User: The target is the phosphocarrier protein HPr from Bacillota: MQKLTYKVKKMVGIHARPASALAQFARMYQSDIKLYCQNRCANAKRMVEIMELSIHKDEEILFEICGEDECRVVKALQQYCHSYL

The starting nanobody is: QVQLVESGGGSVQAGGSLRLSCAASGKIGGFMLMGWFRQAPGKEREGVAALVVVPGETYYADSVKGRFTVSLDNAKNTVYLQMNSLKPEDTALYYCAASETFSRDALRPENYAYWGQGTQVTVSA

Folding the sequences together gives this model.
């Protein structure tokens, strides 16, 4: 299991378009990816679940990654967060 | 205001090489896809090569695989297309394109919102 925390900086909220982009990115990988905000959980591969977290700028999010490619996924998500979130 | 400016087009004989460049300006973060498309006279615009900016994964049309290489210089906001072993069939107007959204269908023009003006590539037999 790998974990990544990140404070959202680049957007006011993770609504339909950012949620769709994140879900499609996560679907590139074999690992299960869970996304937490304020102790609520979403499957990061499911756009609707991400939107239901109602993530806003300056909120801290947590990814939990588990699978064969989890080390590759955590590195890719670090880059993703820095570039887009 | 986003601008994409292509350069590097020209005429070469079959078997030759060209390197296309596309400089992006006016953008503050956010491109997720960058790609090269081409349109020959009387044909539909087709995807040639594309790059997912993070983590850098590349996609190629079957007709160019092994001959063309797409790459990105993040420091310069410039995407390149190295074209080797050129054939007369590669003659076309080549376009740089970019998207602020992600799609695994990276060679589909419909997934791109920003387009350059195009640069002509002509390959003689």
């Amino acid at each position: 299991m790998q974990k990544l925390t990140y404070k959202v900086k680049k957007m006011v909220g993770i609504h339909a378009r950012p949620a769709s982009a994140l879900a499609q990115f996560a679907r590139m990988y074999q690992s299960d990816i869970k996304l937490y905000c304020q102790n609520r959980c979403a499957n990061a591969k499911r756009m609707v679940e991400i939107m239901e977290l109602s993530i806003h700028k300056d909120e801290e999010i947590l990814f939990e990654i588990c699978g064969e490619d989890e080390c590759r996924v955590v590195k890719a998500l670090q880059q993703y967060c820095h570039s887009y979130l | 205001q986003v601008q994409l400016v292509e350069s590097g087009g020209g005429s070469v004989q079959a078997g030759g090489s060209l390197r296309l460049s596309c400089a992006a300006s006016g953008k503050i973060g956010g491109f997720m896809l960058m790609g090269w498309f081409r349109q020959a006279p009387g044909k539909e615009r087709e995807g040639v090569a594309a790059l997912v900016v993070v983590p850098g994964e590349t996609y190629y049309a079957d007709s160019v695989k092994g001959r063309f290489t797409v790459s990105l210089d993040n420091a310069k906001n410039t995407v390149y297309l190295q074209m080797n072993s050129l054939k007369p069939e590669d003659t076309a107007l080549y376009y740089c394109a970019a998207s602020e959204t992600f799609s695994r269908d990276a060679l589909r023009p419909e997934n791109y919102a920003y387009w350059g003006q195009g640069t002509q590539v002509t390959v003689s037999a």

Where do they meet?

Expert: On a largely helical surface of HPr. With each chain numbered sequentially, the binder's CDR1 has F31 making a backbone hydrogen bond to target Y84, and M32 against target A21, Y80 and Y84. In CDR2, V54 rests on target Q79, Y80 and Y84. In CDR3, F102 lies against target Q24, F25 and M28, with a backbone hydrogen bond to that glutamine. All structures and binding effects here are computed, not measured. Each design is compared with its parent, the best one so far.

User: Binder G30 in CDR1 grazes target Y84, and R104 in CDR3 grazes target R27 and M28. What do G30D and R104K together do to predicted affinity?

Expert: They raise it, and this design becomes the parent. D30 has no stable contact, while K104 keeps the same light ones. Binder V54 trades target Y80 for S83, and P55 gains target F25 and A76. F31 loses its hydrogen bond, and M32 leaves target A21. The binder may settle more firmly on CDR2, but neither swap can be credited alone.

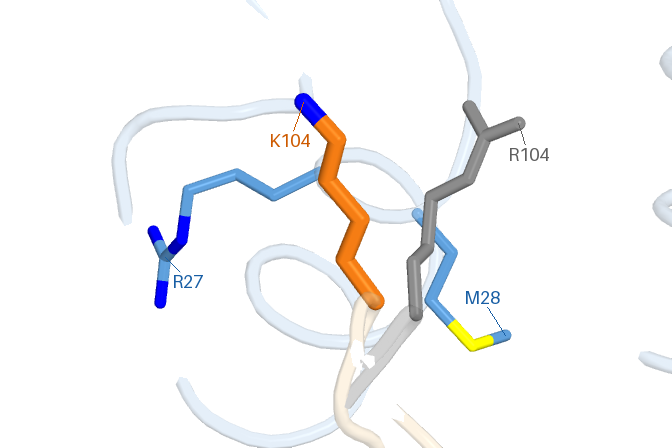
R104K near target R27 and M28, with the old binder laid onto the new pose, the old side chain gray, the new one orange and target residues blue. Here and below, any dashes link polar atoms that lie close in one sampled model; the discussion ignores those that don't recur across predictions.

User: V54 now sits against target Q79, S83 and Y84. Suppose V54I is present. Is a poorer binder predicted?

Expert: Yes, a much poorer one, with no reliable placement on the target. Isoleucine adds only one carbon, so space against this helix may be tight.

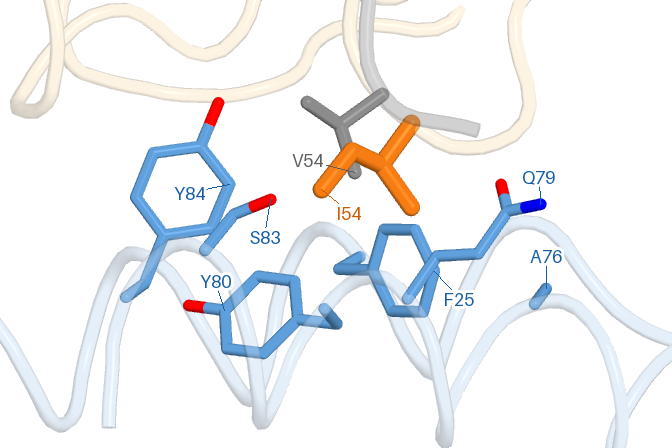
V54I among target Q79, Y80, S83 and Y84.

User: In CDR2, P55 contacts target F25, A76 and Q79. E57 lies against target Y29, hydrogen-bonds to it and forms a salt bridge with target R72. Weaker or stronger in the prediction: the design with P55I and E57S?

Expert: Far weaker, and its pose is uncertain. Serine lacks glutamate's charge and reach, while isoleucine replaces a rigid ring with more bulk. Either could be responsible.

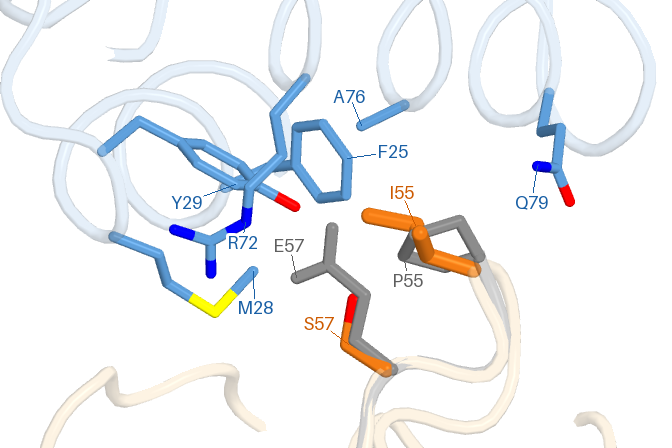
P55I and E57S laid onto the parent's pose, near target F25, Y29, R72 and A76.

User: S103 in CDR3 just brushes target M28. Is the S103K design a weaker or stronger partner?

Expert: Much weaker, the prediction suggests, with no dependable pose. A long, charged side chain may be hard to fit beside binder F102, though serine's slight contact explains little.

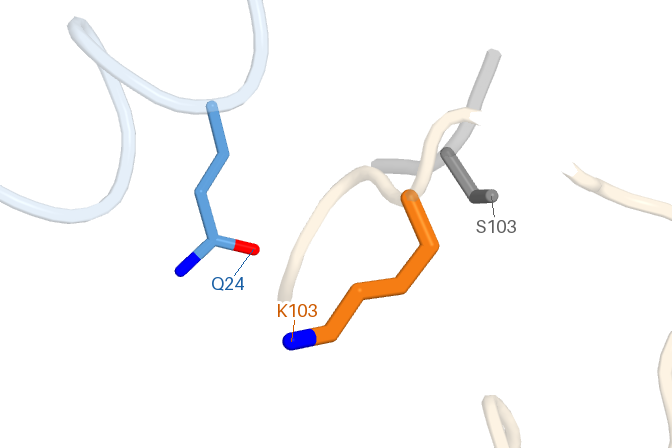
S103K beside target Q24.

User: Take P55 again, on target F25, A76 and Q79, and E57, on target Y29 and R72. Is the design with P55S and E57F a poorer binder than the parent?

Expert: Yes, it is predicted to be far poorer, and no clear arrangement emerges. Phenylalanine cannot supply the salt bridge or side-chain hydrogen bond, and serine may loosen the loop. Their effects cannot be separated here.

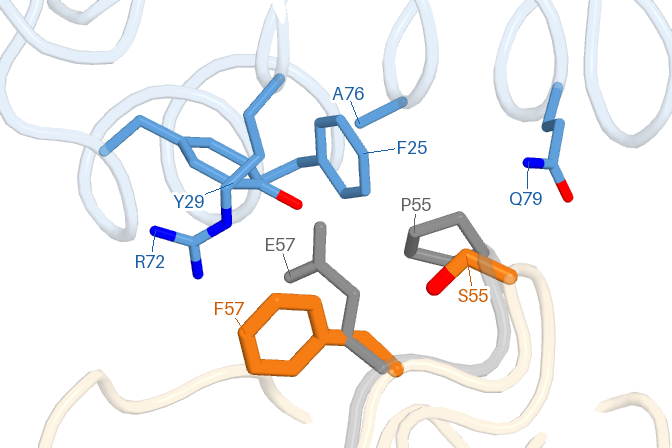
P55S and E57F laid onto the parent's pose, near target F25, Y29, R72 and A76.

User: V54 meets target Q79, S83 and Y84, while T101 in CDR3 skims target Q24. What do V54A and T101V do to affinity?

Expert: They sharply reduce predicted affinity and leave the pose unresolved. Alanine offers the helix less surface, and valine removes threonine's hydroxyl. Either loss might matter.

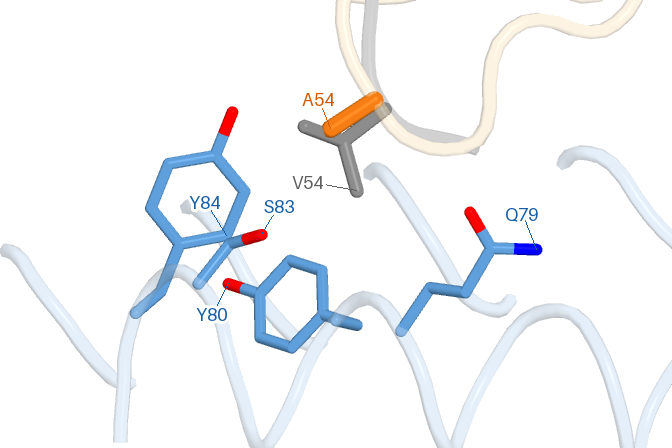
V54A laid onto the parent's pose, near target Q79, Y80, S83 and Y84.

User: Suppose the only swap is T101D, at that light contact with target Q24. Does the nanobody become a poorer binder?

Expert: Yes, far poorer by the computation, with no trustworthy pose. A carboxylate may be costly to shield from water at the interface edge, but the contacts do not establish a cause.

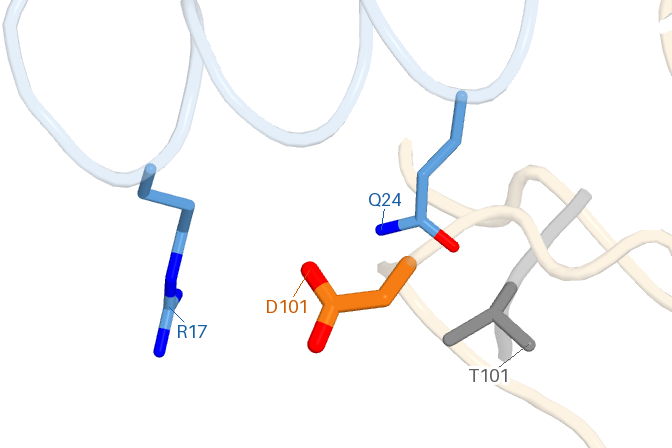
T101D near target R17 and Q24.

User: E57 pairs with target R72 and hydrogen-bonds to target Y29. Weaker or stronger: the design with E57Q?

Expert: Much weaker in the prediction, and it cannot be placed with confidence. Glutamine keeps roughly the same size and can still hydrogen-bond, so the negative charge facing target R72 is probably what counts. Losing it could also account for both paired swaps at binder positions 55 and 57.

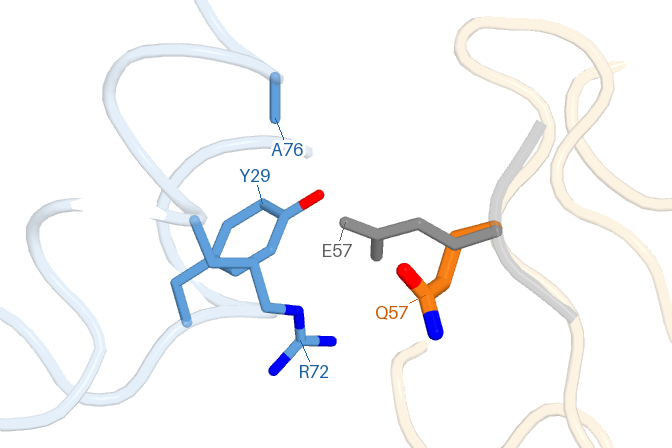
E57Q laid onto the parent's pose, near target Y29, R72 and A76.

User: In this parent, F102 nestles among target Q24, F25, M28, Y80 and Y84. Is the F102Y design a weaker or stronger partner?

Expert: Far weaker, as modelled, with no settled pose. The added hydroxyl may be awkward in these largely nonpolar surroundings.

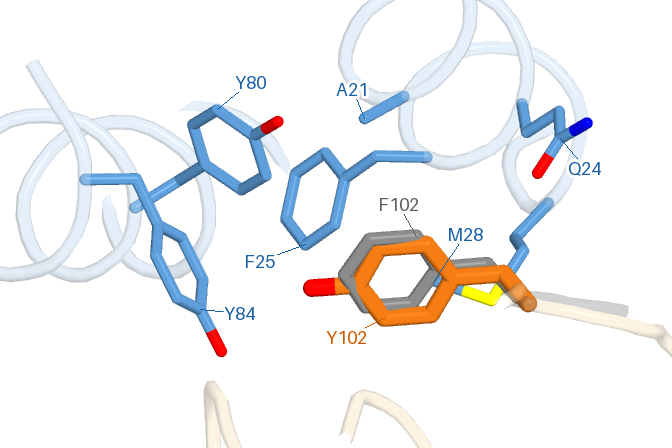
F102Y among target Q24, F25, M28, Y80 and Y84.

User: S103 has only its glancing contact with target M28. Is the S103L design a poorer binder than the parent?

Expert: Yes, a much poorer one is predicted, again without a reliable pose. Since charged lysine and nonpolar leucine fare alike, the loop may need serine's small size or its hydroxyl.

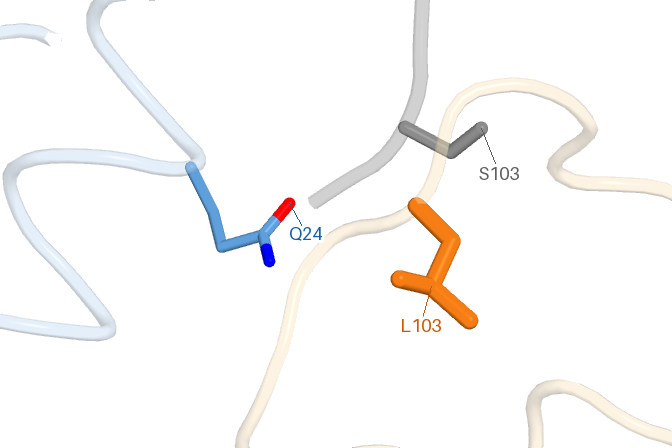
S103L beside target Q24.

User: P55 rests on target F25, A76 and Q79. What does P55T alone do to affinity?

Expert: It greatly raises predicted affinity, so the swap joins the parent. T55 touches the same residues. Binder E57 now also lies against target R72, and Y59 against target M28, while V54 loses target S83. Threonine stays compact but lacks proline's ring constraint, which may let CDR2 seat better.

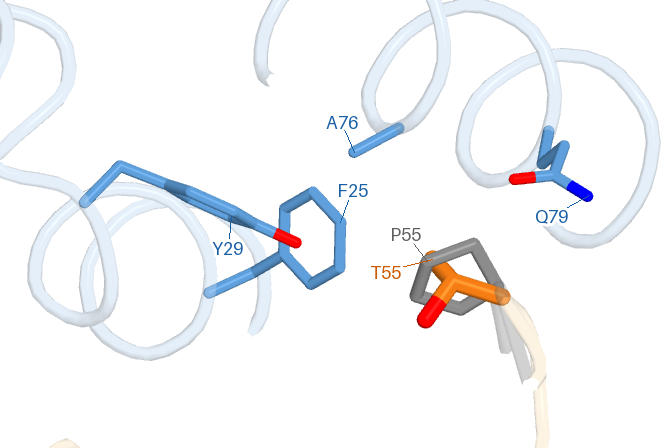
P55T near target F25, Y29, A76 and Q79.

User: F31 in CDR1 now has no lasting target contact. Suppose F31L is present. Does binding suffer?

Expert: No, it is predicted to be about as good as before, and the parent keeps F31. L31 makes no stable contact either, which probably explains the tolerance. Binder V52 loses its contact with target M28 at no evident cost.

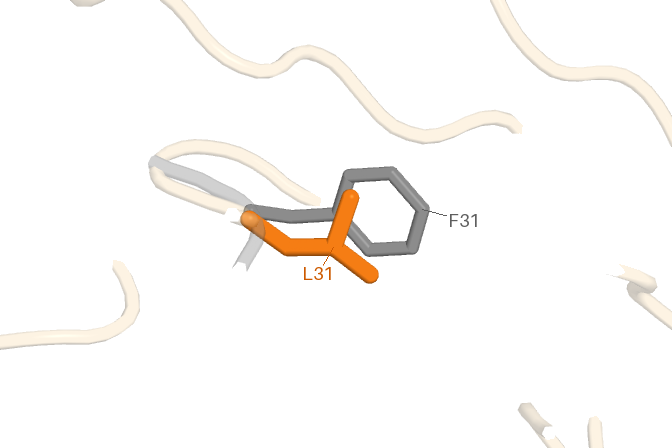
F31L, with no target residue close enough to draw.

User: A106 in CDR3 also lacks a steady contact. Weaker or stronger: the design with A106V?

Expert: Stronger by prediction, and it becomes the parent. V106 just reaches target M28, while binder Y59 comes off that methionine. Extra nonpolar surface at the rim may help, though so light a contact is only a partial explanation.

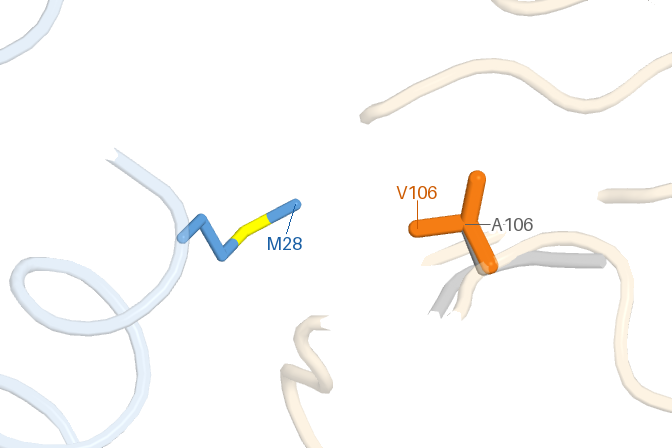
A106V beside target M28.

User: L33 in CDR1 grazes target M28, and Y59 in CDR2 now hydrogen-bonds to target R72. Is the design with L33K and Y59S a weaker or stronger partner?

Expert: Much weaker, the modelling suggests. Neither new residue keeps a stable target contact. Serine is probably too short to reach the arginine, and lysine brings charge to a nonpolar spot, so both swaps are suspects.

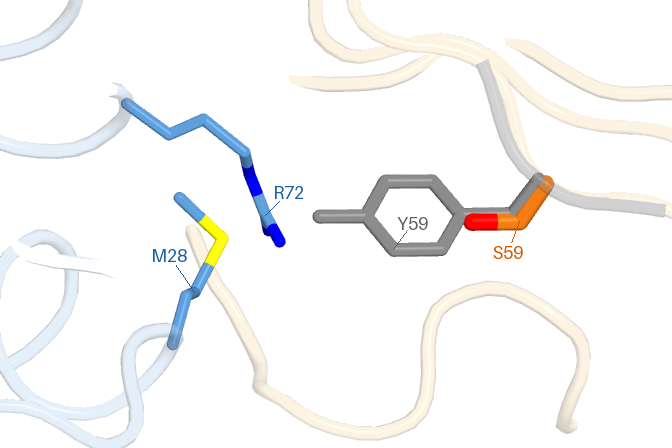
Y59S near target M28 and R72.

User: Y59 has that bond to target R72, and F102 contacts target Q24, F25, M28 and Y80. Is the design with Y59H and F102Y a poorer binder than the parent?

Expert: Yes, far poorer in the prediction. Y102 keeps those neighbours, but H59 has no steady partner. Binder V54 gains target F25 and Y80, T55 gains a backbone hydrogen bond to target Q79, and M32 loses target Y84. The new contacts apparently cannot offset the shorter ring at 59, the hydroxyl at 102, or both.

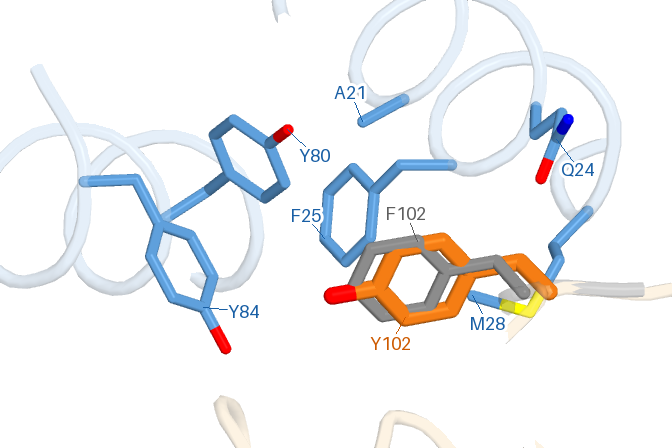
F102Y in the paired design, among target Q24, F25, M28 and Y80.

User: T55 sits on target F25 and A76 in this parent. What does T55Q do to affinity?

Expert: It reduces computed affinity steeply, leaving no credible pose. Glutamine is probably too long for a space that accepts proline and suits threonine.

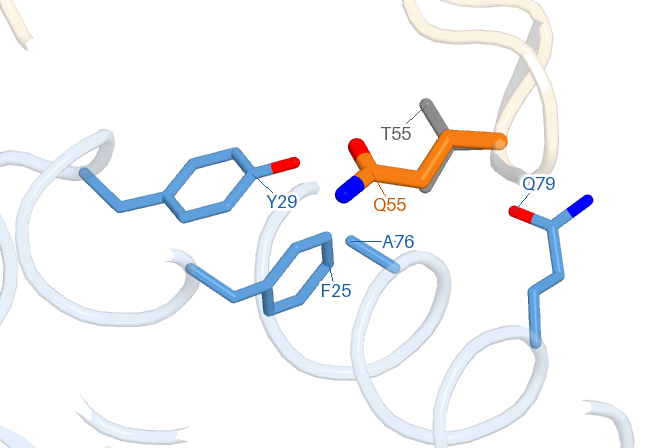
T55Q laid onto the parent's pose, near target F25, Y29, A76 and Q79.

User: Suppose F102Q replaces the ring lying against target Q24, F25, M28 and Y80. Does that make a poorer binder?

Expert: Yes, a far poorer one is expected, and its placement is uncertain. A flexible, polar amide is likely a poor substitute for a broad hydrophobic ring.

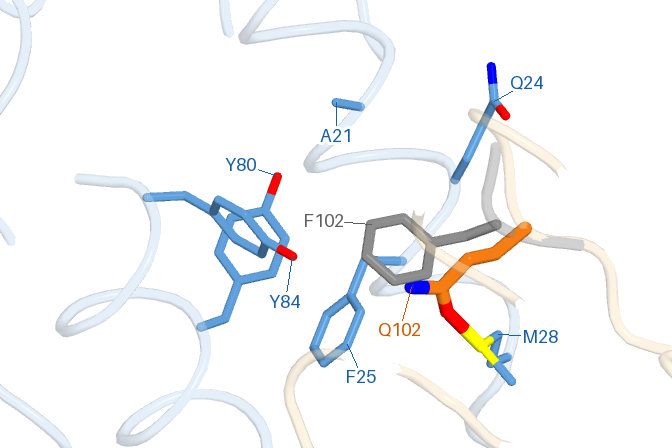
F102Q among target Q24, F25, M28 and Y80.

User: Starting from those same F102 contacts, weaker or stronger: the current parent with F102Y alone?

Expert: Weaker in the prediction, though the drop is smaller than on the earlier parent. Y102 keeps the contacts and adds a backbone hydrogen bond to target Q24, while binder V54 gains target Y80. The cost of burying the hydroxyl may outweigh these additions. The larger loss when Y59H accompanies this swap suggests that Y59 makes its own contribution.

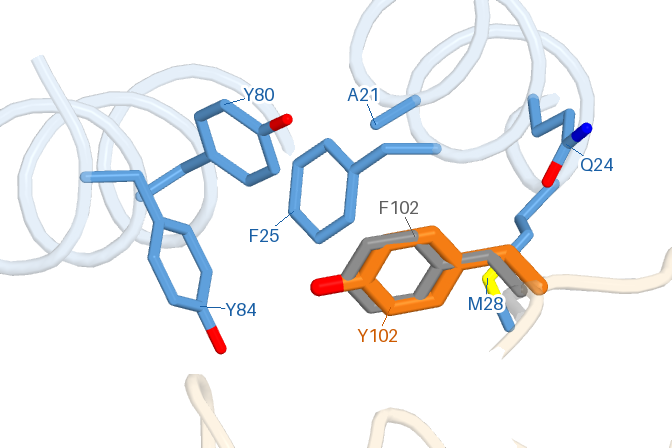
F102Y alone, among target Q24, F25, M28 and Y80.

User: And with F102V at that spot, among target Q24, F25, M28 and Y80, is the design a weaker or stronger partner?

Expert: Much weaker, as computed. V102 retains target F25 and M28 but loses Q24 and Y80. Binder V54 gains target F25, and Y59 gains target M28. Being hydrophobic seems insufficient without the ring's reach.

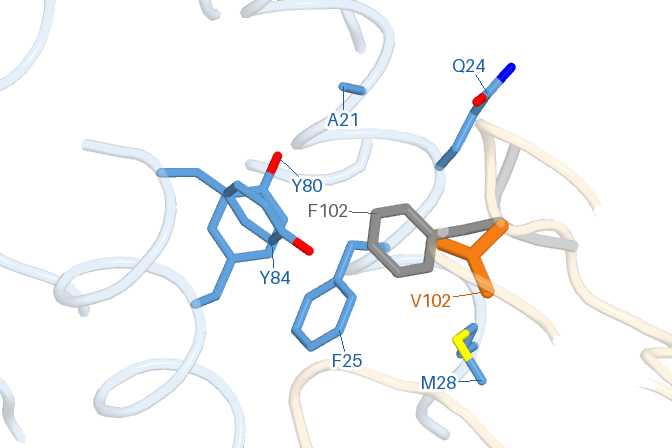
F102V among target Q24, F25, M28 and Y80.

User: Which design comes out best overall?

Expert: The one carrying G30D, P55T, R104K and A106V. It is predicted to bind far better than the starting nanobody, and its interface is modelled with confidence.

Its sequence is: QVQLVESGGGSVQAGGSLRLSCAASGKIGDFMLMGWFRQAPGKEREGVAALVVVTGETYYADSVKGRFTVSLDNAKNTVYLQMNSLKPEDTALYYCAASETFSKDVLRPENYAYWGQGTQVTVSA

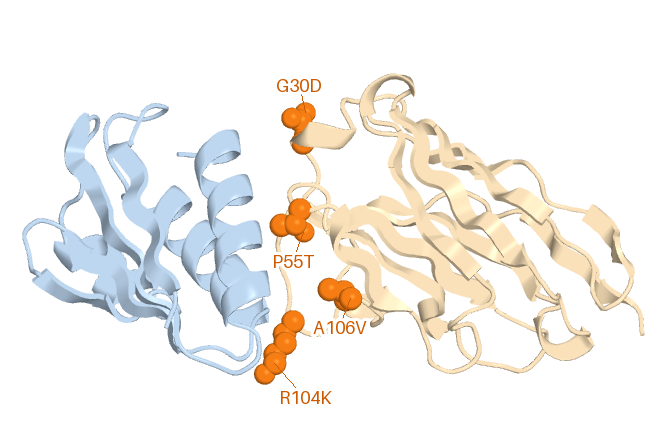
The whole final complex, with the target pale blue, the binder pale orange and the side chains that differ from the start as orange spheres.

User: What does this target want from a binder?

Expert: The predictions favor a hydrophobic aromatic anchor supported by a closely fitted CDR2. Binder F102 spans target Q24, F25, M28 and Y80, and does better than a smaller, polar or hydroxyl-bearing replacement. Compact, branched side chains suit the helical surface, with V54 on target Q79 and Y84, and T55 on target F25 and A76. Binder M32 adds contact with target Y84, though no swap tests it.

On the polar side, they favor a negative charge at binder position 57, facing target R72 and Y29, and probably a tyrosine at 59 to reach the same arginine. At the rim, valine is preferred to alanine at binder position 106, and position 31 tolerates leucine. D30 and K104 are supported only as a pair.

The predictions argue against neutralizing E57, replacing F102, putting longer side chains at binder positions 54, 55 or 103, or placing aspartate at 101. Even a residue that hardly meets the target can be sensitive, and added contacts do not by themselves mean better predicted binding.